Editing a nanobody against an ABM domain-containing protein

The target is an ABM domain-containing protein from Hyphomicrobiales.

Target sequence: MFIAMNRFKVVKGEEAAFETVWSSRKTRLDEMNGFIAFRLLKGPEKEDHTLYSSHTTWASKEDFTAWTKSDQFRESHRNAGQPRATPMYLGHPEFEGFETVLSEANPHLPRQAAE

Starting nanobody, numbered sequentially along the chain: EVQLVESGGGLVQAGDSLRLSCTASGRLSSNHLMAWFRQAPGKEREFVSVIRWSSGSTDYADSVRGRFSISADSAKNTVYLQMNSLKPEDTAVYYCAVLLYDYGGYIKLSTTYDHWGQGTQVTVSS

All structures and outcomes here are computed from models of the interface, and none is measured.

The first trial puts phenylalanine in place of His32, a residue in the nanobody's CDR1 loop that has no consistent contact with the target. Computed binding stays about the same. The phenylalanine does not engage the target either, which probably explains the indifference. Elsewhere, the binder's Arg52 picks up a hydrogen bond to target His92, but the starting design remains the current lead.

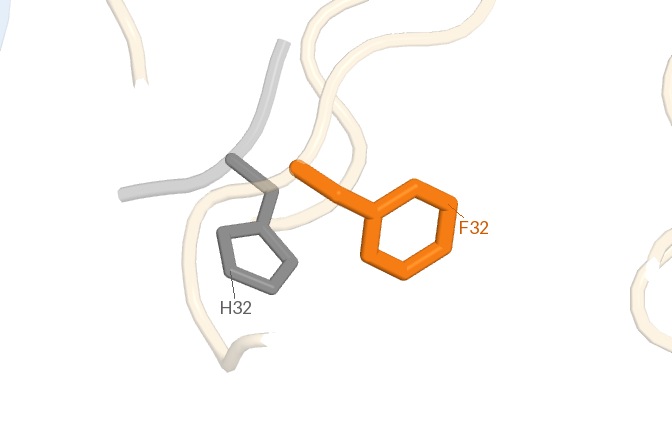
Phenylalanine in place of His32, with the old side chain gray and the new one orange; target residues are blue in these close-ups, though none is near enough to appear here. These views use one predicted model apiece and draw its polar contacts as dashes; the text follows the consensus of the predictions, so the two can differ.

The second trial moves to CDR3, with alanine in place of Tyr103, whose ring lies against the target's helical residues Phe73, Arg74 and His77. There is little change in computed binding, and the replacement is not kept. Alanine reaches only Phe73, while the binder's Tyr101 gains a contact with Arg74. The large ring seems dispensable, perhaps because its neighbor covers some of the loss.

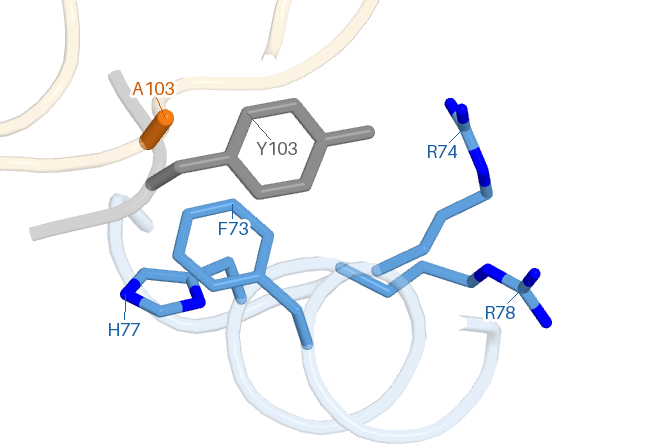
Alanine in place of Tyr103, beside target Phe73, Arg74, His77 and Arg78.

The third trial combines alanine in place of Tyr101 with aspartates in place of Thr111 and Thr112, all in CDR3. Tyr101 rests against target Arg78. Thr111 touches target Thr65 and Lys69 and hydrogen-bonds to Thr68, while Thr112 meets target Phe73. Computed binding drops sharply, and the model cannot place the nanobody reliably. Losing a ring could hurt, as could pushing charged groups against a partly nonpolar surface, but the effects cannot be separated. The starting design stays.

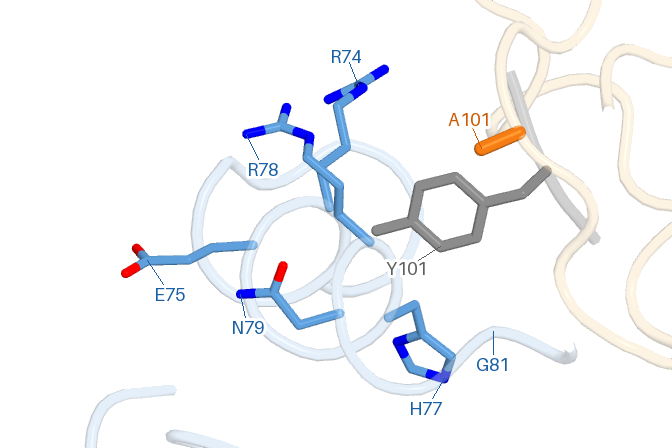
Alanine in place of Tyr101, laid onto the earlier design's pose near target Arg74, His77 and Arg78.

The fourth trial tests phenylalanine in place of Tyr101, removing only the hydroxyl from the ring that meets target Arg78. This leaves computed binding essentially level and the current lead unchanged. Phenylalanine keeps the Arg78 contact, and the binder's Arg52 now touches and hydrogen-bonds to target His92. Aromatic rings sit well against arginine, so the ring probably does the useful work at position 101.

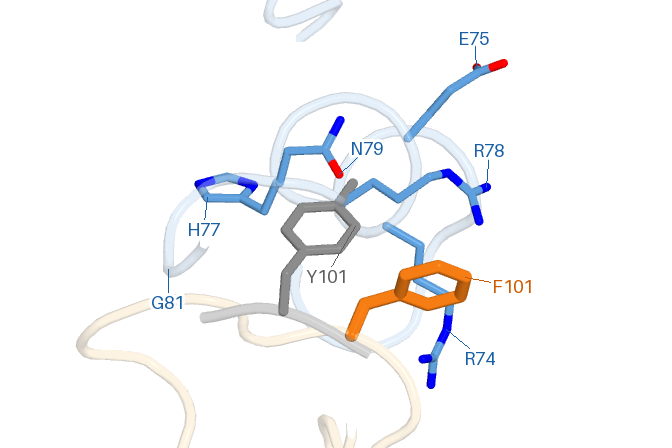
Phenylalanine in place of Tyr101, near target Arg74, His77 and Arg78.

In the fifth trial, glutamine goes in place of Tyr103, the ring against target Phe73, Arg74 and His77. Computed binding hardly moves, so the tyrosine stays. Glutamine touches only His77. Elsewhere, the binder's Ser57 hydrogen-bonds to target His92, its Gly105 backbone hydrogen-bonds to target Asn6, and its Thr112 meets target Thr68. Position 103 appears to accept neutral side chains of quite different shapes.

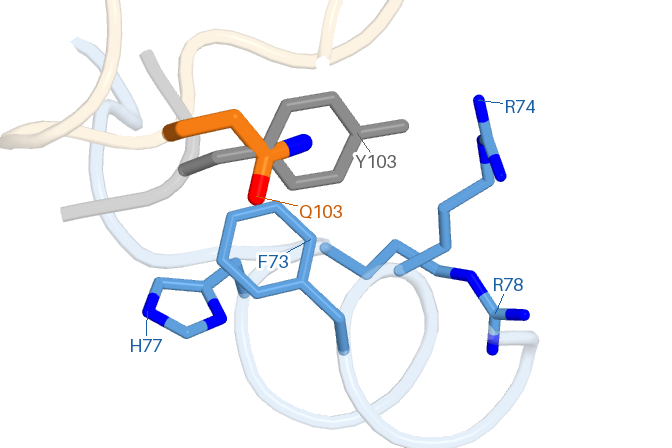
Glutamine in place of Tyr103, beside target Phe73, Arg74, His77 and Arg78.

The sixth trial puts serine in place of Thr111, which sits against target Thr65 and Lys69 and hydrogen-bonds to Thr68. Computed binding goes up, and this design becomes the current lead. Serine keeps the hydrogen bond and the Lys69 contact but no longer touches Thr65. It is threonine without a methyl group, so a plausible reading is that the hydroxyl is useful and the smaller residue settles more easily against the target helix.

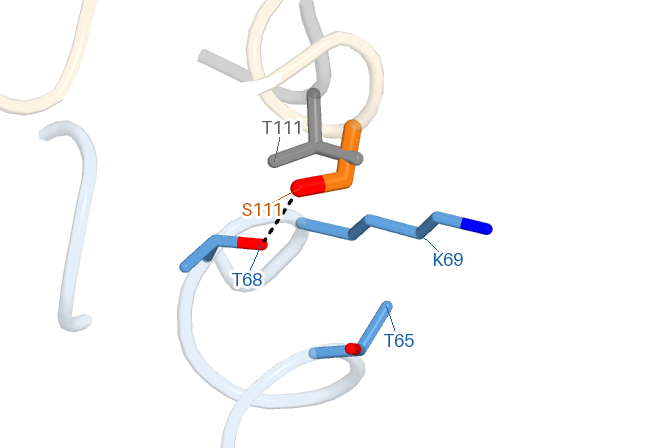
Serine in place of Thr111, with target Thr65, Thr68 and Lys69.

The seventh trial brings arginine in place of Tyr103, which in the current lead touches target Phe73, Arg74, His77 and Arg78. Down goes computed binding, by a wide margin, and the replacement is dropped. No dependable binding arrangement emerges. Since alanine and glutamine are tolerated, the missing ring is an unlikely cause. More likely, the new positive charge is repelled by the target's Arg74 and Arg78.

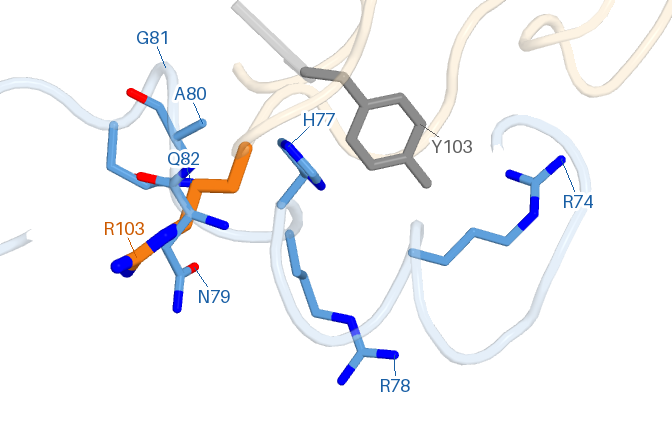
Arginine in place of Tyr103, laid onto the earlier design's pose near target Arg74, His77 and Arg78.

The eighth trial has phenylalanine in place of Asn31 in CDR1, leucine in place of Ser111 and alanine in place of Thr112. Asn31 only grazes target Gln82, Ser111 hydrogen-bonds to target Thr68 and touches Lys69, and Thr112 lies against target Phe73. Computed binding falls steeply, leaving the current lead in place. The model is unsure where this variant sits. Leucine cannot make the side-chain hydrogen bond to Thr68, which makes it a suspect, but either of the other replacements could contribute.

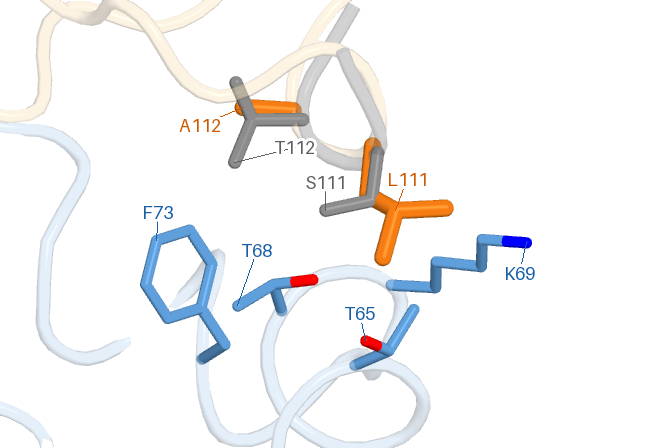
Leucine in place of Ser111 and alanine in place of Thr112, laid onto the earlier design's pose near target Thr65, Thr68, Lys69 and Phe73.

The ninth trial changes that serine alone, with tyrosine in place of Ser111, the partner of target Thr68 and Lys69. The result is a large fall in computed binding, and serine stays. With no trustworthy placement, there are no new contacts to read. Tyrosine also has a hydroxyl, but carries it at the end of a bulky ring, which may be hard to fit without shifting the loop.

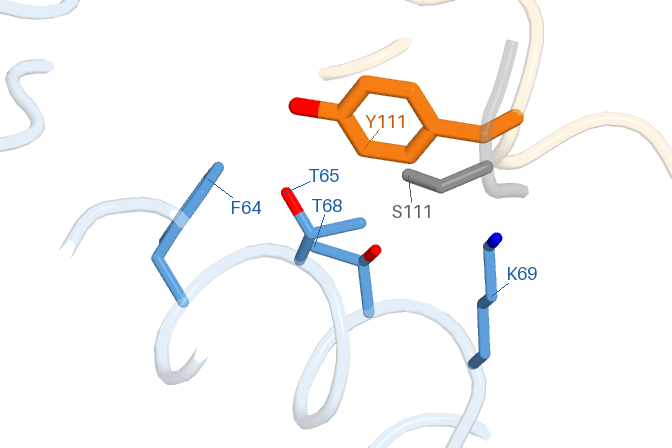
Tyrosine in place of Ser111, with target Phe64, Thr65, Thr68 and Lys69.

The tenth trial puts arginine in place of Tyr106. This CDR3 ring nestles among the target's Phe64, Trp67, Phe73 and Phe95, and also touches Asn6 and His77. Computed binding goes far down, and the variant is set aside. The model finds no convincing way to dock it. A pocket lined with aromatic residues suits another ring, and arginine probably fills it poorly while burying a charge with no acidic partner.

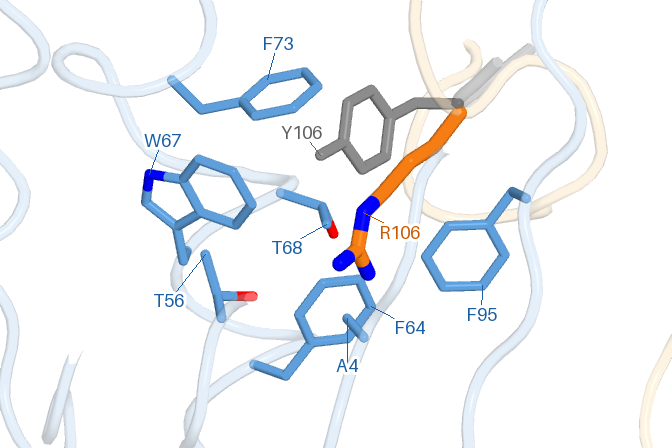
Arginine in place of Tyr106, laid onto the earlier design's pose among target Phe64, Trp67, Phe73 and Phe95.

The eleventh trial tries glutamate in place of Asp114, the CDR3 residue that forms a salt bridge with target Arg74. Computed binding rises, and Glu114 joins Ser111 in the current lead. The salt bridge survives, and the side chain now also lies against Arg74, while the binder's Arg52 gains contact with target His92. Glutamate's extra methylene likely lets it keep the charge pairing and add some close packing.

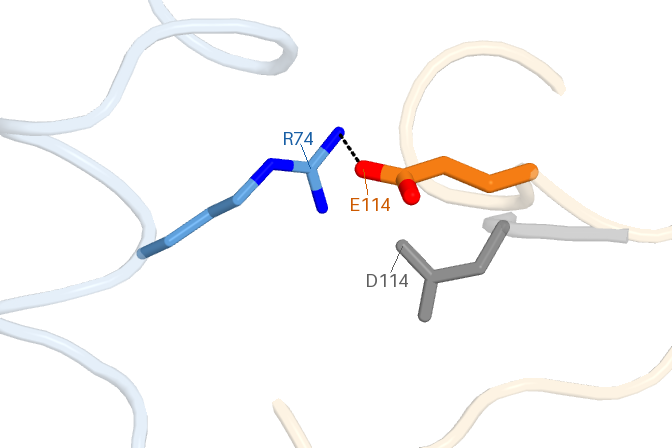
Glutamate in place of Asp114, with target Arg74.

The twelfth trial combines methionine in place of Ser57, tyrosine in place of Ser111 and leucine in place of Thr112. Ser57, in CDR2, hydrogen-bonds to target His92, and Ser111 meets target Thr68 and Lys69. Thr112 touches target Phe73 and has a backbone hydrogen bond with Arg74. Computed binding goes down, so the current lead holds.

Met57 touches His92 without the hydrogen bond, and Leu112 trades Phe73 and Arg74 for Thr68. Tyr111 does find room this time, touching Thr65 and Lys69 and hydrogen-bonding to Thr68. The binder's Gly105 and Tyr106 gain hydrogen bonds to target Asn6, and its Ile107 meets His92. However, its Arg52 loses His92, and its framework Glu44 loses a salt bridge with target Lys61. The lost polar contacts may outweigh the gains, though no single replacement can be blamed.

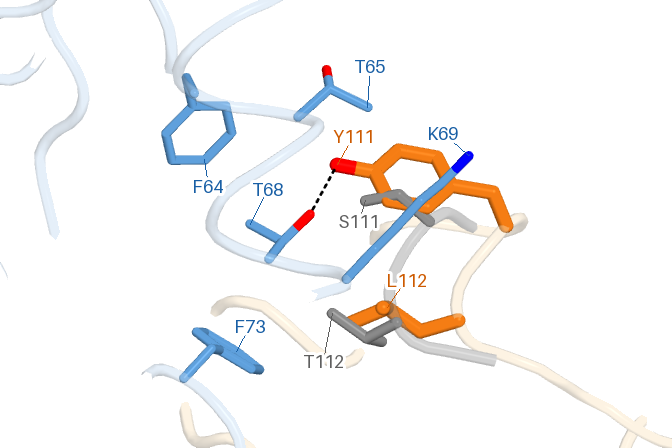
Tyrosine in place of Ser111 and leucine in place of Thr112, with target Phe64, Thr65, Thr68, Lys69 and Phe73.

The thirteenth trial has glutamine in place of Arg52 in CDR2, along with proline in place of Leu100 and tryptophan in place of Gly104 in CDR3. Arg52 touches and hydrogen-bonds to target His92, Leu100 has no regular target partner, and Gly104 only brushes target Ala80, Gly81 and Pro93. Computed binding climbs a long way, and all three replacements enter the current lead.

Trp104 fits among the target's Phe8, Trp22, Arg25, His77, Ala80 and Pro93, and hydrogen-bonds to Tyr89 and the Ala80 backbone. Gln52 is left at the fringe of His92, and Pro100 stays off the target. The binder's Asp102 now touches and hydrogen-bonds to His92, and its Gly105 backbone bonds to target Asn6, though the Glu44 salt bridge is lost. Filling a largely nonpolar pocket that glycine leaves empty is a likely explanation, but tryptophan is not tested alone, and proline could also help by stiffening the loop.

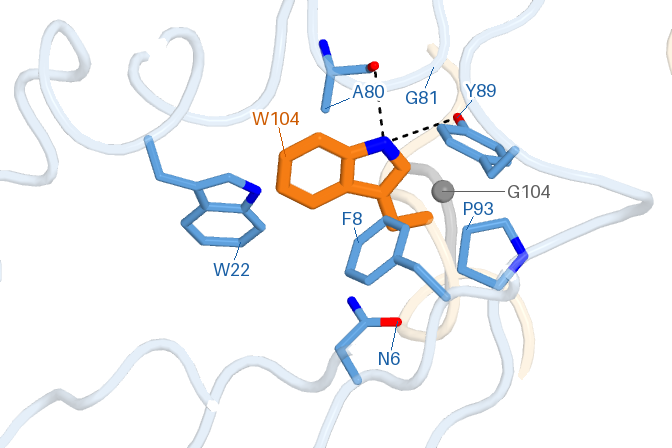
Tryptophan in place of Gly104, among target Asn6, Phe8, Trp22, Ala80, Tyr89 and Pro93.

The fourteenth trial puts serine in place of Tyr101, asparagine in place of Asp102 and phenylalanine in place of Tyr103. Tyr101 touches and hydrogen-bonds to target Arg78. Asp102 does the same with target His92 and pairs backbone to backbone with Gly81, while Tyr103 lies against target Phe73, Arg74 and His77. Computed binding suffers a large decline, and none of these is kept.

Phe103 retains the tyrosine's contacts, but Ser101 comes away from the target, and Asn102 only skims the target stretch from His77 to Ala80. The binder's Trp104 shifts too, leaving target Arg25, His77 and Pro93 for Phe18, Val21 and closer packing with Tyr89. This suggests that residues 101 and 102 help position the tryptophan, though their separate roles are unresolved.

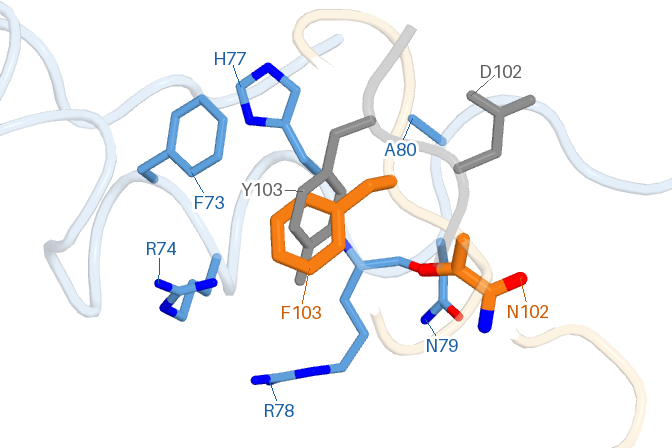
Asparagine in place of Asp102 and phenylalanine in place of Tyr103, with the old binder laid onto the new pose near target Phe73, Arg74, His77 and Arg78.

The fifteenth trial tests glycine in place of Ser111, which still hydrogen-bonds to target Thr68 and touches Lys69. Computed binding goes down heavily, and serine is retained. The model cannot settle on a position for the nanobody. Glycine removes the hydroxyl and makes the backbone more flexible, and either could unsettle the loop, so smallness alone does not seem to be enough here.

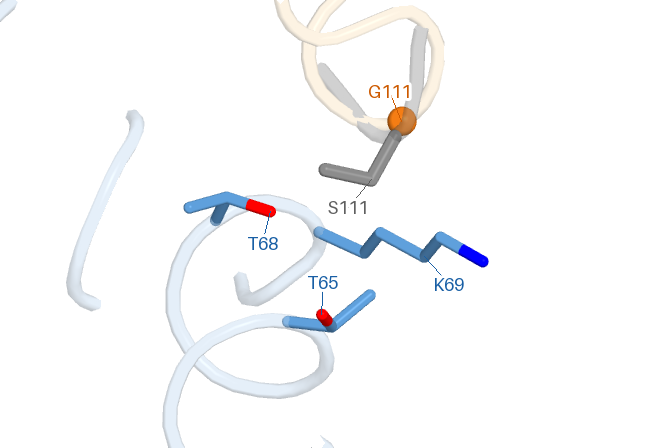
Glycine in place of Ser111, with target Thr65, Thr68 and Lys69.

The best design overall comes from the thirteenth trial and differs from the start by Gln52, Pro100, Trp104, Ser111 and Glu114. Its computed binding is far above the starting design's, and its interface is predicted with confidence.

Final sequence: EVQLVESGGGLVQAGDSLRLSCTASGRLSSNHLMAWFRQAPGKEREFVSVIQWSSGSTDYADSVRGRFSISADSAKNTVYLQMNSLKPEDTAVYYCAVLPYDYWGYIKLSSTYEHWGQGTQVTVSS

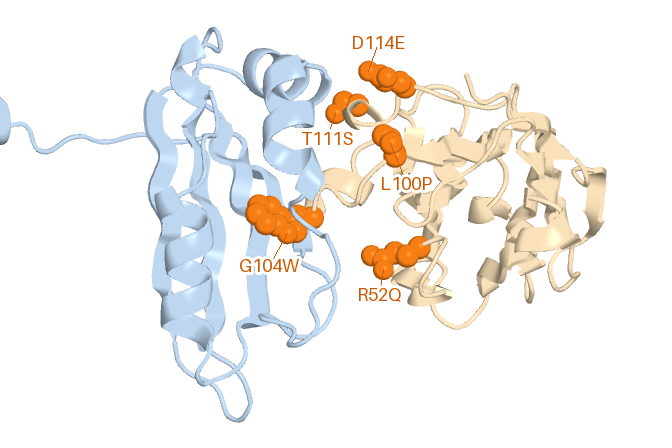
The whole final complex, with the target pale blue, the binder pale orange and the side chains that differ from the start as orange spheres.

Against this target, the predictions favor an interface carried by CDR3. They favor tyrosine at binder position 106, in the aromatic pocket of target Phe64, Trp67, Phe73 and Phe95, with the binder's Leu109 alongside. They also favor tryptophan at 104, reaching target Phe8, Trp22 and Tyr89, at least in company with Gln52 and Pro100. Nearby, the modelled interface uses an aromatic ring at 101 against target Arg78 and aspartate at 102 against target Gly81 and His92.

Along the target's helices, the predictions prefer a small hydroxyl side chain at binder position 111 for Thr68, with serine ahead of threonine, and an acid at 114 for Arg74, with glutamate ahead of aspartate. Position 103 tolerates varied neutral residues. The things to avoid, as computed, are arginine at 103 or 106, glycine or bulky residues at 111, and combinations that strip the ring from 101 or replace Thr112, although those last two changes are never isolated.